Substitutions in a nanobody against a DUF7674 domain-containing protein

The surface covered by the binder was a mostly helical patch on a DUF7674 domain-containing protein from Pseudomonadota, where aromatic and aliphatic side chains lay among polar and acidic ones. The binder was a nanobody (VHH) of 117 residues. All structures and outcomes were computed rather than measured, so every effect on binding is a prediction.

Target sequence: MSAWRRKAIEAAPELSQTIQRSCSAMAAWIELRFSFKQAVKRGDMQQSRRILDYARYCLAAPSAEINTAVVFGFIEHLAEDDVVRSQLPKLISARELKDWRTIMLNHAGEEEIEKLEAALRLK

Starting nanobody: QWQLVESGGGLVQAGGSLRLSCTASGFTVSNYPMGWYRQTAGNEREWVAFIFRDGSTTYADSVKGRFTISRDNAKNTVYLQMNSLKPEDTAVYYCAALDLGIYKRSWGQGTPVTVSS

Numbering ran sequentially along each chain and followed no antibody scheme. Each step was made on, and compared with, the template, meaning the best design up to that point.

Step 1 changed K to R at position 104, in the binder's CDR3 loop, where the lysine only grazed target F72. The variant ranked about the same, and the starting design remained the template. Arginine made the same marginal contact, as might be expected when one long, positive side chain replaces another at the edge of an interface.

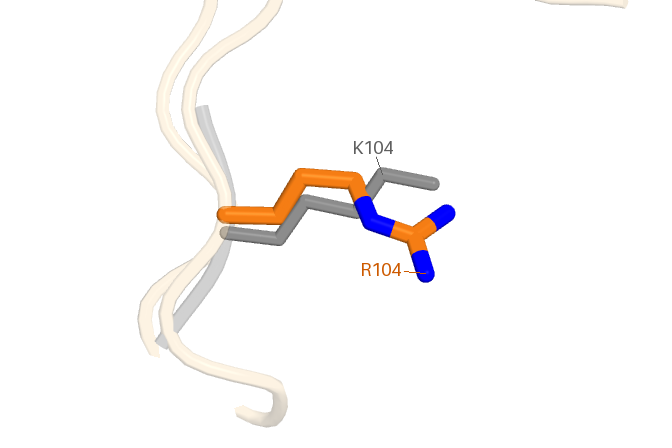
K to R at position 104, with the old side chain gray and the new one orange; target residues, blue in close-ups, are too distant to be drawn here. The close-ups each come from a single predicted structure, whose polar contacts are dashed; the text follows the consensus of the predictions, so the two can differ.

Step 2 changed R to Y at position 105 in CDR3. The arginine lay against target F72 and formed a salt bridge with target E76. Predicted affinity fell sharply, and R105 stayed. The variant could not be placed on the target with confidence. Tyrosine offers a ring for packing but no positive charge, so loss of the salt bridge was a likely cause.

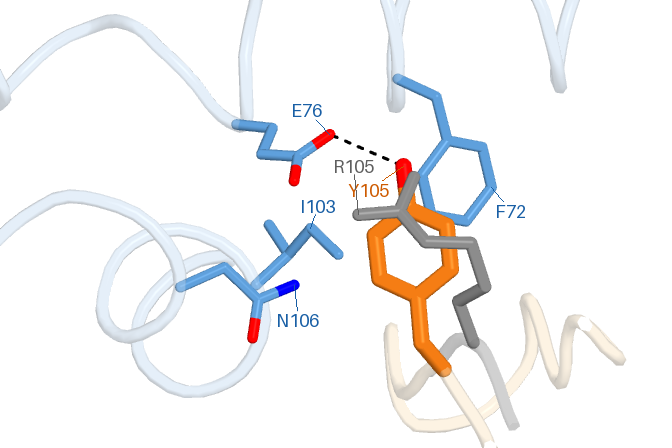
R to Y at position 105, with target F72, E76, I103 and N106.

Step 3 combined T to K at position 58 in CDR2 with R to F at position 105. The threonine touched target S24 and E65, while the arginine engaged target F72 and E76. The pair ranked far worse and was dropped. No reliable bound arrangement emerged. Removing the charge at 105 again may have contributed, but the two effects could not be separated.

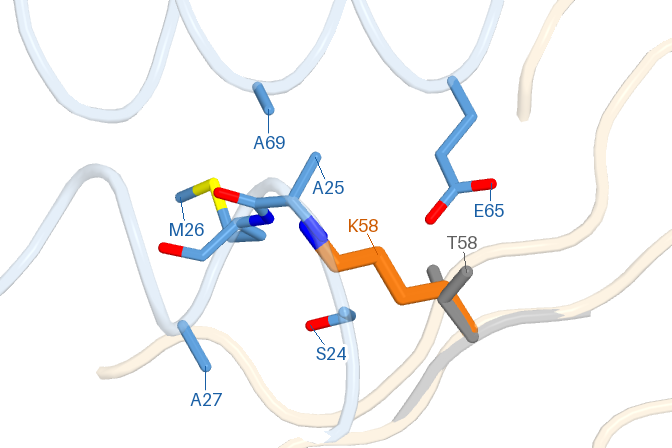
T to K at position 58, with the variant laid onto the template's pose near target S24, M26, A27 and E65.

Step 4 changed P to R at position 33 in CDR1, where proline made only glancing contact with target T68. Predicted binding was stronger, and the variant became the template. The arginine reached target A64 and formed hydrogen bonds with target N67 and T68. Either these contacts or the removal of proline's backbone constraint could have accounted for the gain.

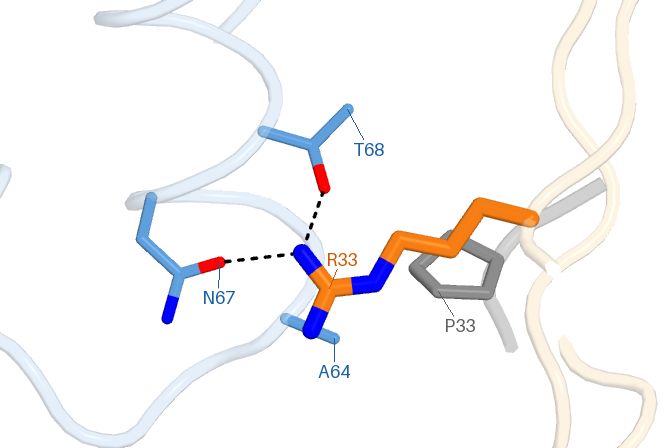
P to R at position 33, with target A64, N67 and T68.

Step 5 changed L to H at position 98, a CDR3 residue that rested against target F72. The design ranked far worse, so the template kept its leucine. The model gave no dependable placement from which to read new contacts. The more polar histidine ring apparently fitted poorly among the neighbors it had in this template.

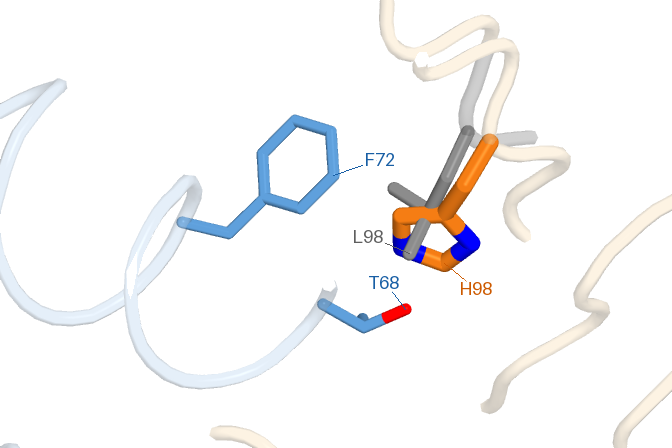
L to H at position 98, with target T68 and F72.

Step 6 changed T to Y at position 58, where threonine met target S24 and E65. Predicted affinity fell, and the substitution was discarded. Tyrosine touched the same target residues, and binder R33 gained packing against target T68. Nothing in these contacts explained the decline, though the larger ring had found no new partner.

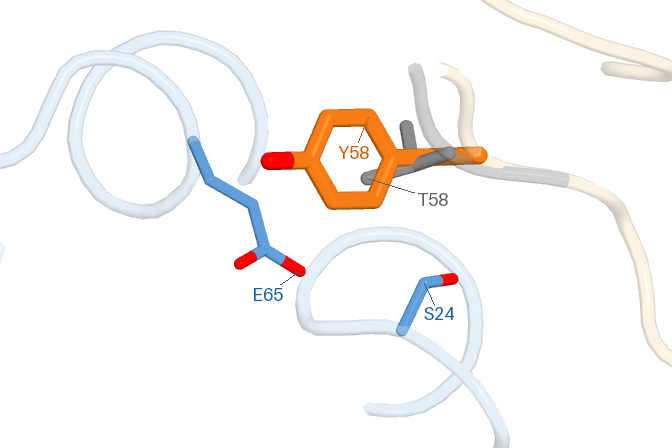
T to Y at position 58, with target S24 and E65.

Step 7 changed R to Q at position 33, replacing the side chain that touched target A64 and hydrogen-bonded to N67 and T68. Predicted binding was essentially unchanged, and R33 was retained. Glutamine only brushed target A64 and T68. Since it did about as well without the hydrogen bonds, they were probably not the whole reason for the gain in step 4.

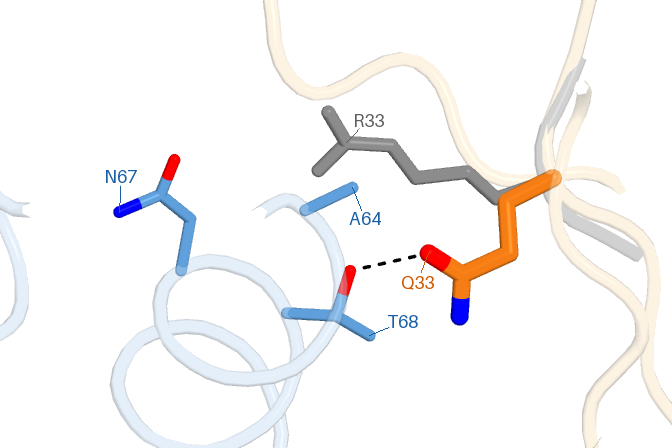
R to Q at position 33, with target A64, N67 and T68.

Step 8 paired N to S at position 31 in CDR1 with Y to R at position 103 in CDR3. The asparagine had no lasting contact with the target, whereas the tyrosine sat against target V71, W100 and I103. Predicted binding was much weaker, and neither substitution was kept. The complex could not be modeled confidently. Position 103 was the likelier cause given its contacts, although this step alone could not show that.

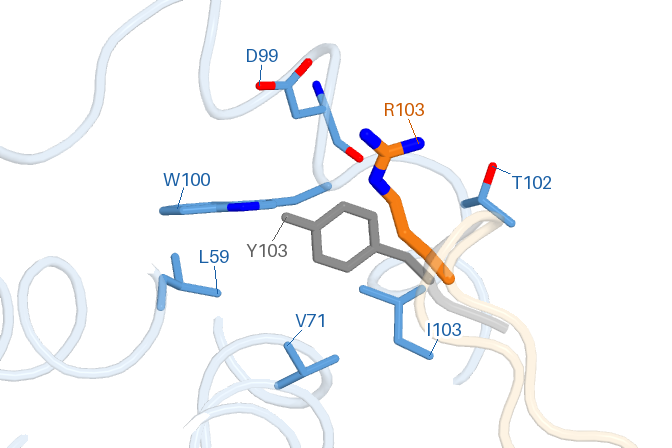
Y to R at position 103, with the double variant overlaid on the template's pose near target V71, D99, W100 and I103.

Step 9 made Y to R at position 103 by itself, taking the ring away from target V71, W100 and I103. This also ranked far worse and was set aside. Again there was no trustworthy placement, and the substitution at 31 had not been needed for a large loss. A charged group probably suited this hydrophobic patch poorly, even with target D99 nearby.

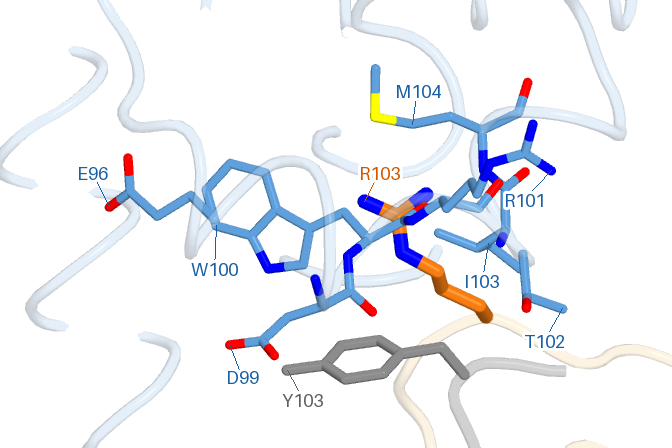
Y to R at position 103, with the single variant overlaid on the template's pose near target E96, D99, W100 and I103.

Step 10 changed I to S at position 102 in CDR3, where isoleucine scarcely reached target T102. Predicted affinity fell steeply, and I102 stayed. The variant's position on the target was uncertain, and so slight an original contact did not explain the loss. The isoleucine may have supported the shape of the loop that presented binder L100 and Y103.

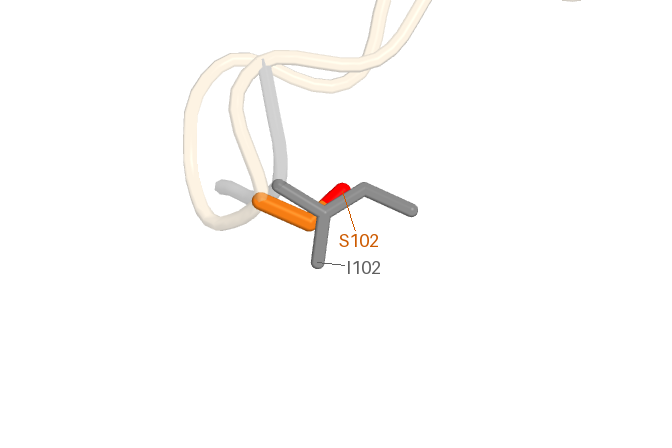
I to S at position 102, with no target residue near enough to be drawn.

Step 11 changed F to R at position 50 in CDR2. The phenylalanine ring lay against target M26 and T68. The result ranked far worse, leaving the template as it was. No convincing complex was obtained. Methionine packs well against aromatic rings, and arginine probably gave up that fit while bringing a charge into a sheltered spot.

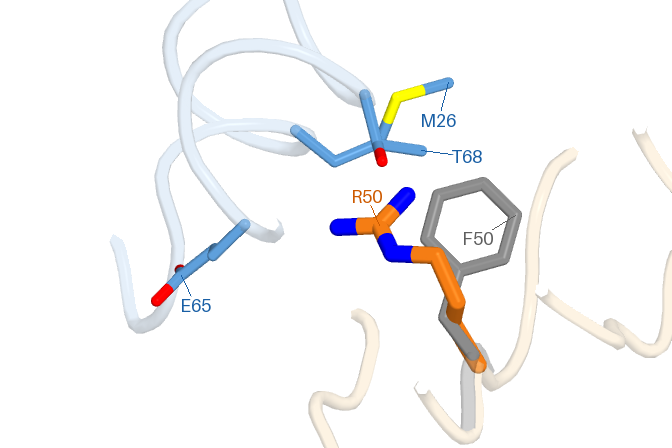
F to R at position 50, with the variant superimposed on the template's pose beside target M26, E65 and T68.

Step 12 changed T to Q at position 58, next to target S24 and E65. Predicted binding was far weaker, and threonine was kept. The glutamine variant had no well-defined placement. Taken with step 6, this suggested a preference for the short, branched threonine, although size alone could not be the reason, since the bulkier tyrosine had cost less.

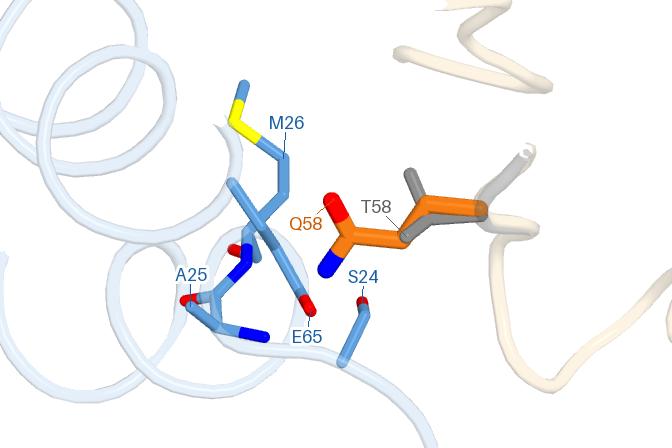
T to Q at position 58, with the variant laid onto the template's pose beside target S24, A25, M26 and E65.

Step 13 changed F to L at position 52 in CDR2, where the ring covered target A64, E65 and T68. The variant ranked far worse and was not carried forward. Leucine still met target A64 and E65 but no longer T68, and the packing of binder R33 shifted from target A64 to T68. Hydrophobic character alone seemed insufficient without the breadth of the ring.

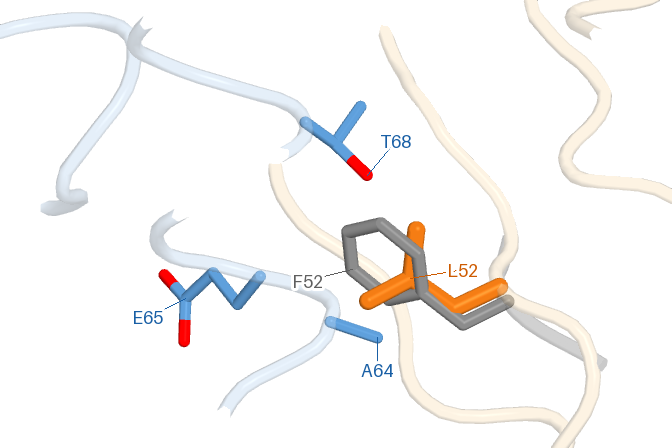
F to L at position 52, with target A64, E65 and T68.

Step 14 changed Y to V at position 103, the tyrosine that contacted target V71, W100 and I103. There was a large fall in predicted affinity, so Y103 remained. The model did not settle on a bound arrangement. Valine is hydrophobic but short, and together with the arginine result this pointed to a need for a large aromatic side chain.

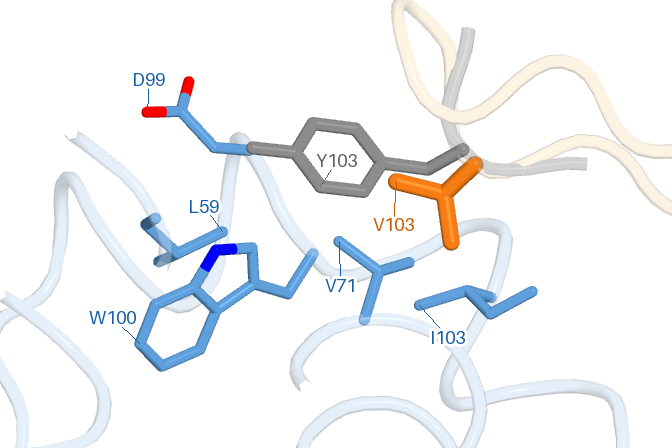
Y to V at position 103, with the variant overlaid on the template's pose near target L59, V71, W100 and I103.

Step 15 combined L to I at position 98 with Y to V at position 103. The leucine touched target F72, and the tyrosine touched target V71, W100 and I103. The combination ranked far worse and was discarded. It too lacked a reliable placement. Because valine at 103 had been enough for a large loss, little could be learned about isoleucine at 98.

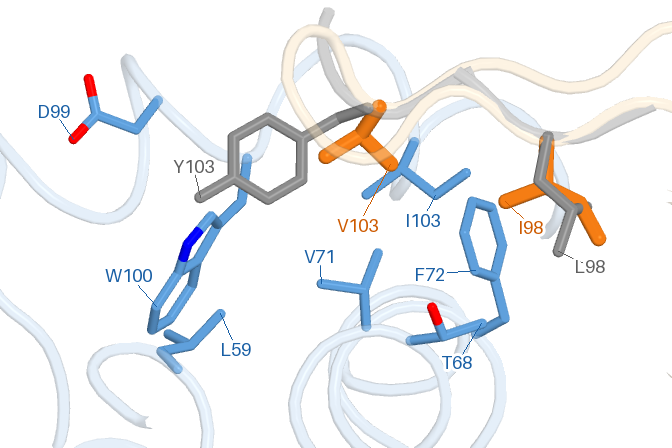
L to I at position 98 and Y to V at position 103, laid onto the template's pose near target T68, V71, F72 and W100.

Step 16 changed R to P at position 53 in CDR2, where arginine made no persistent contact with the target. Predicted affinity rose, and the new template carried both R33 and P53. Proline made no persistent contact either, but binder R33 gained packing against target T68. The benefit was probably indirect: proline restricts the backbone and may have steadied the loop beside binder F52.

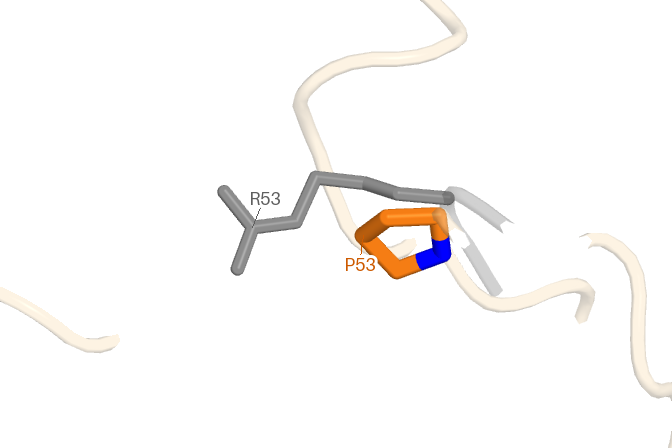
R to P at position 53, with no target residue close enough to be shown.

Step 17 combined R to P at position 33 with L to H at position 98. The arginine lay against target A64 and T68 and hydrogen-bonded to N67 and T68, while the leucine touched target F72. The design ranked better and became the template, with P53 retained. Histidine contacted both target T68 and F72, the proline at 33 only skimmed T68, and binder D61 lost a hydrogen bond to the backbone of target C23.

The same histidine had ranked far worse in step 5, when positions 33 and 53 were both arginine. One reading was that R33 and H98 competed for the space around target T68, and that the compact proline left room. The change at 53 could also have mattered, so neither new substitution could take the credit alone.

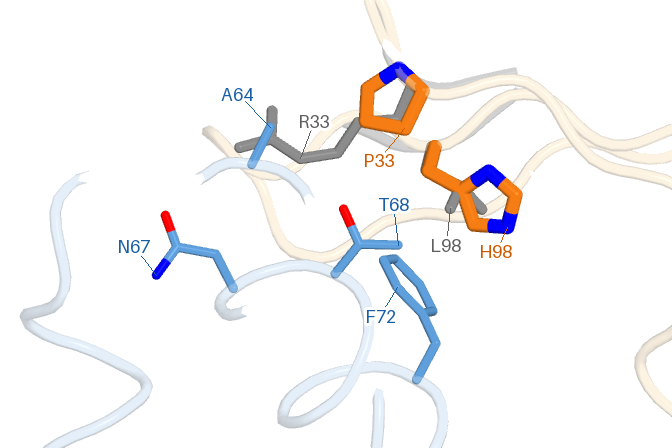
R to P at position 33 and L to H at position 98, with target A64, N67, T68 and F72.

Step 18 changed K to W at position 104, where lysine had only a faint contact with target F72. Predicted affinity held about level, and the template kept K104. Tryptophan leaned against target T102, but the added contact brought no clear benefit. As in step 1, the position appeared tolerant.

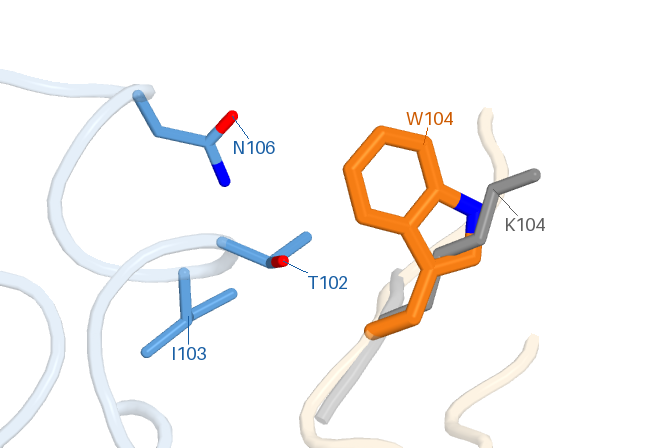
K to W at position 104, with target T102, I103 and N106.

Step 19 changed F to P at position 52, removing the ring that spanned target A64, E65 and T68. Predicted binding was much weaker, and F52 stayed. Proline kept contact only with target E65. Elsewhere, binder P33 settled against target T68 and binder L100 lost contact with target F72. As with leucine, a smaller side chain apparently could not cover this stretch of helix, and proline may also have distorted the backbone.

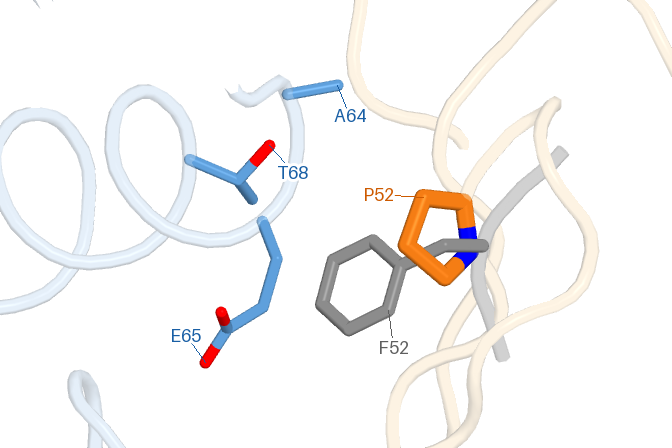
F to P at position 52, with target A64, E65 and T68.

The best design overall was the one from step 17. It ranked far better than the start, and its interface was predicted with confidence. With position 33 back to proline, it differed from the start only by R to P at position 53 and L to H at position 98.

Final nanobody: QWQLVESGGGLVQAGGSLRLSCTASGFTVSNYPMGWYRQTAGNEREWVAFIFPDGSTTYADSVKGRFTISRDNAKNTVYLQMNSLKPEDTAVYYCAAHDLGIYKRSWGQGTPVTVSS

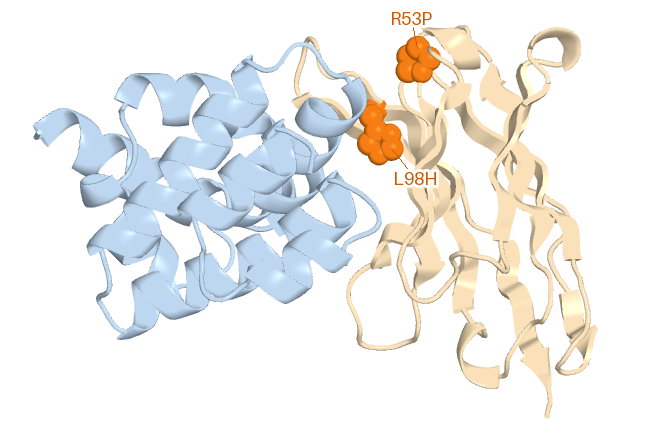
The whole final complex, with the target pale blue, the binder pale orange and the side chains that differ from the start as orange spheres.

Overall, the predictions favored a binder that laid aromatic and hydrophobic side chains across the target's helices. In CDR2 they favored phenylalanine at 50, against target M26 and T68, phenylalanine at 52, over target A64, E65 and T68, and threonine at 58, beside target S24 and E65. In CDR3 they favored tyrosine at 103, on the patch formed by target V71, W100 and I103, and arginine at 105, lying against target F72 and pairing with E76. Binder L100 also covered target N67, T68, V71 and F72, while framework W47 met target M26 and A27 and framework K64 met target C23. These positions were never varied, nor was binder E44, which sat near the like charge of target E80.

Around that core, the predictions favored proline at 53 and isoleucine at 102, despite little or no target contact, and histidine at 98 in the company of prolines at 33 and 53. Position 104 accepted lysine, arginine or tryptophan about equally. The predictions argued against arginine at 50 or 103, smaller side chains at 52 or 103, serine at 102, tyrosine or glutamine at 58, an uncharged ring at 105, and histidine at 98 while 33 and 53 were both arginine.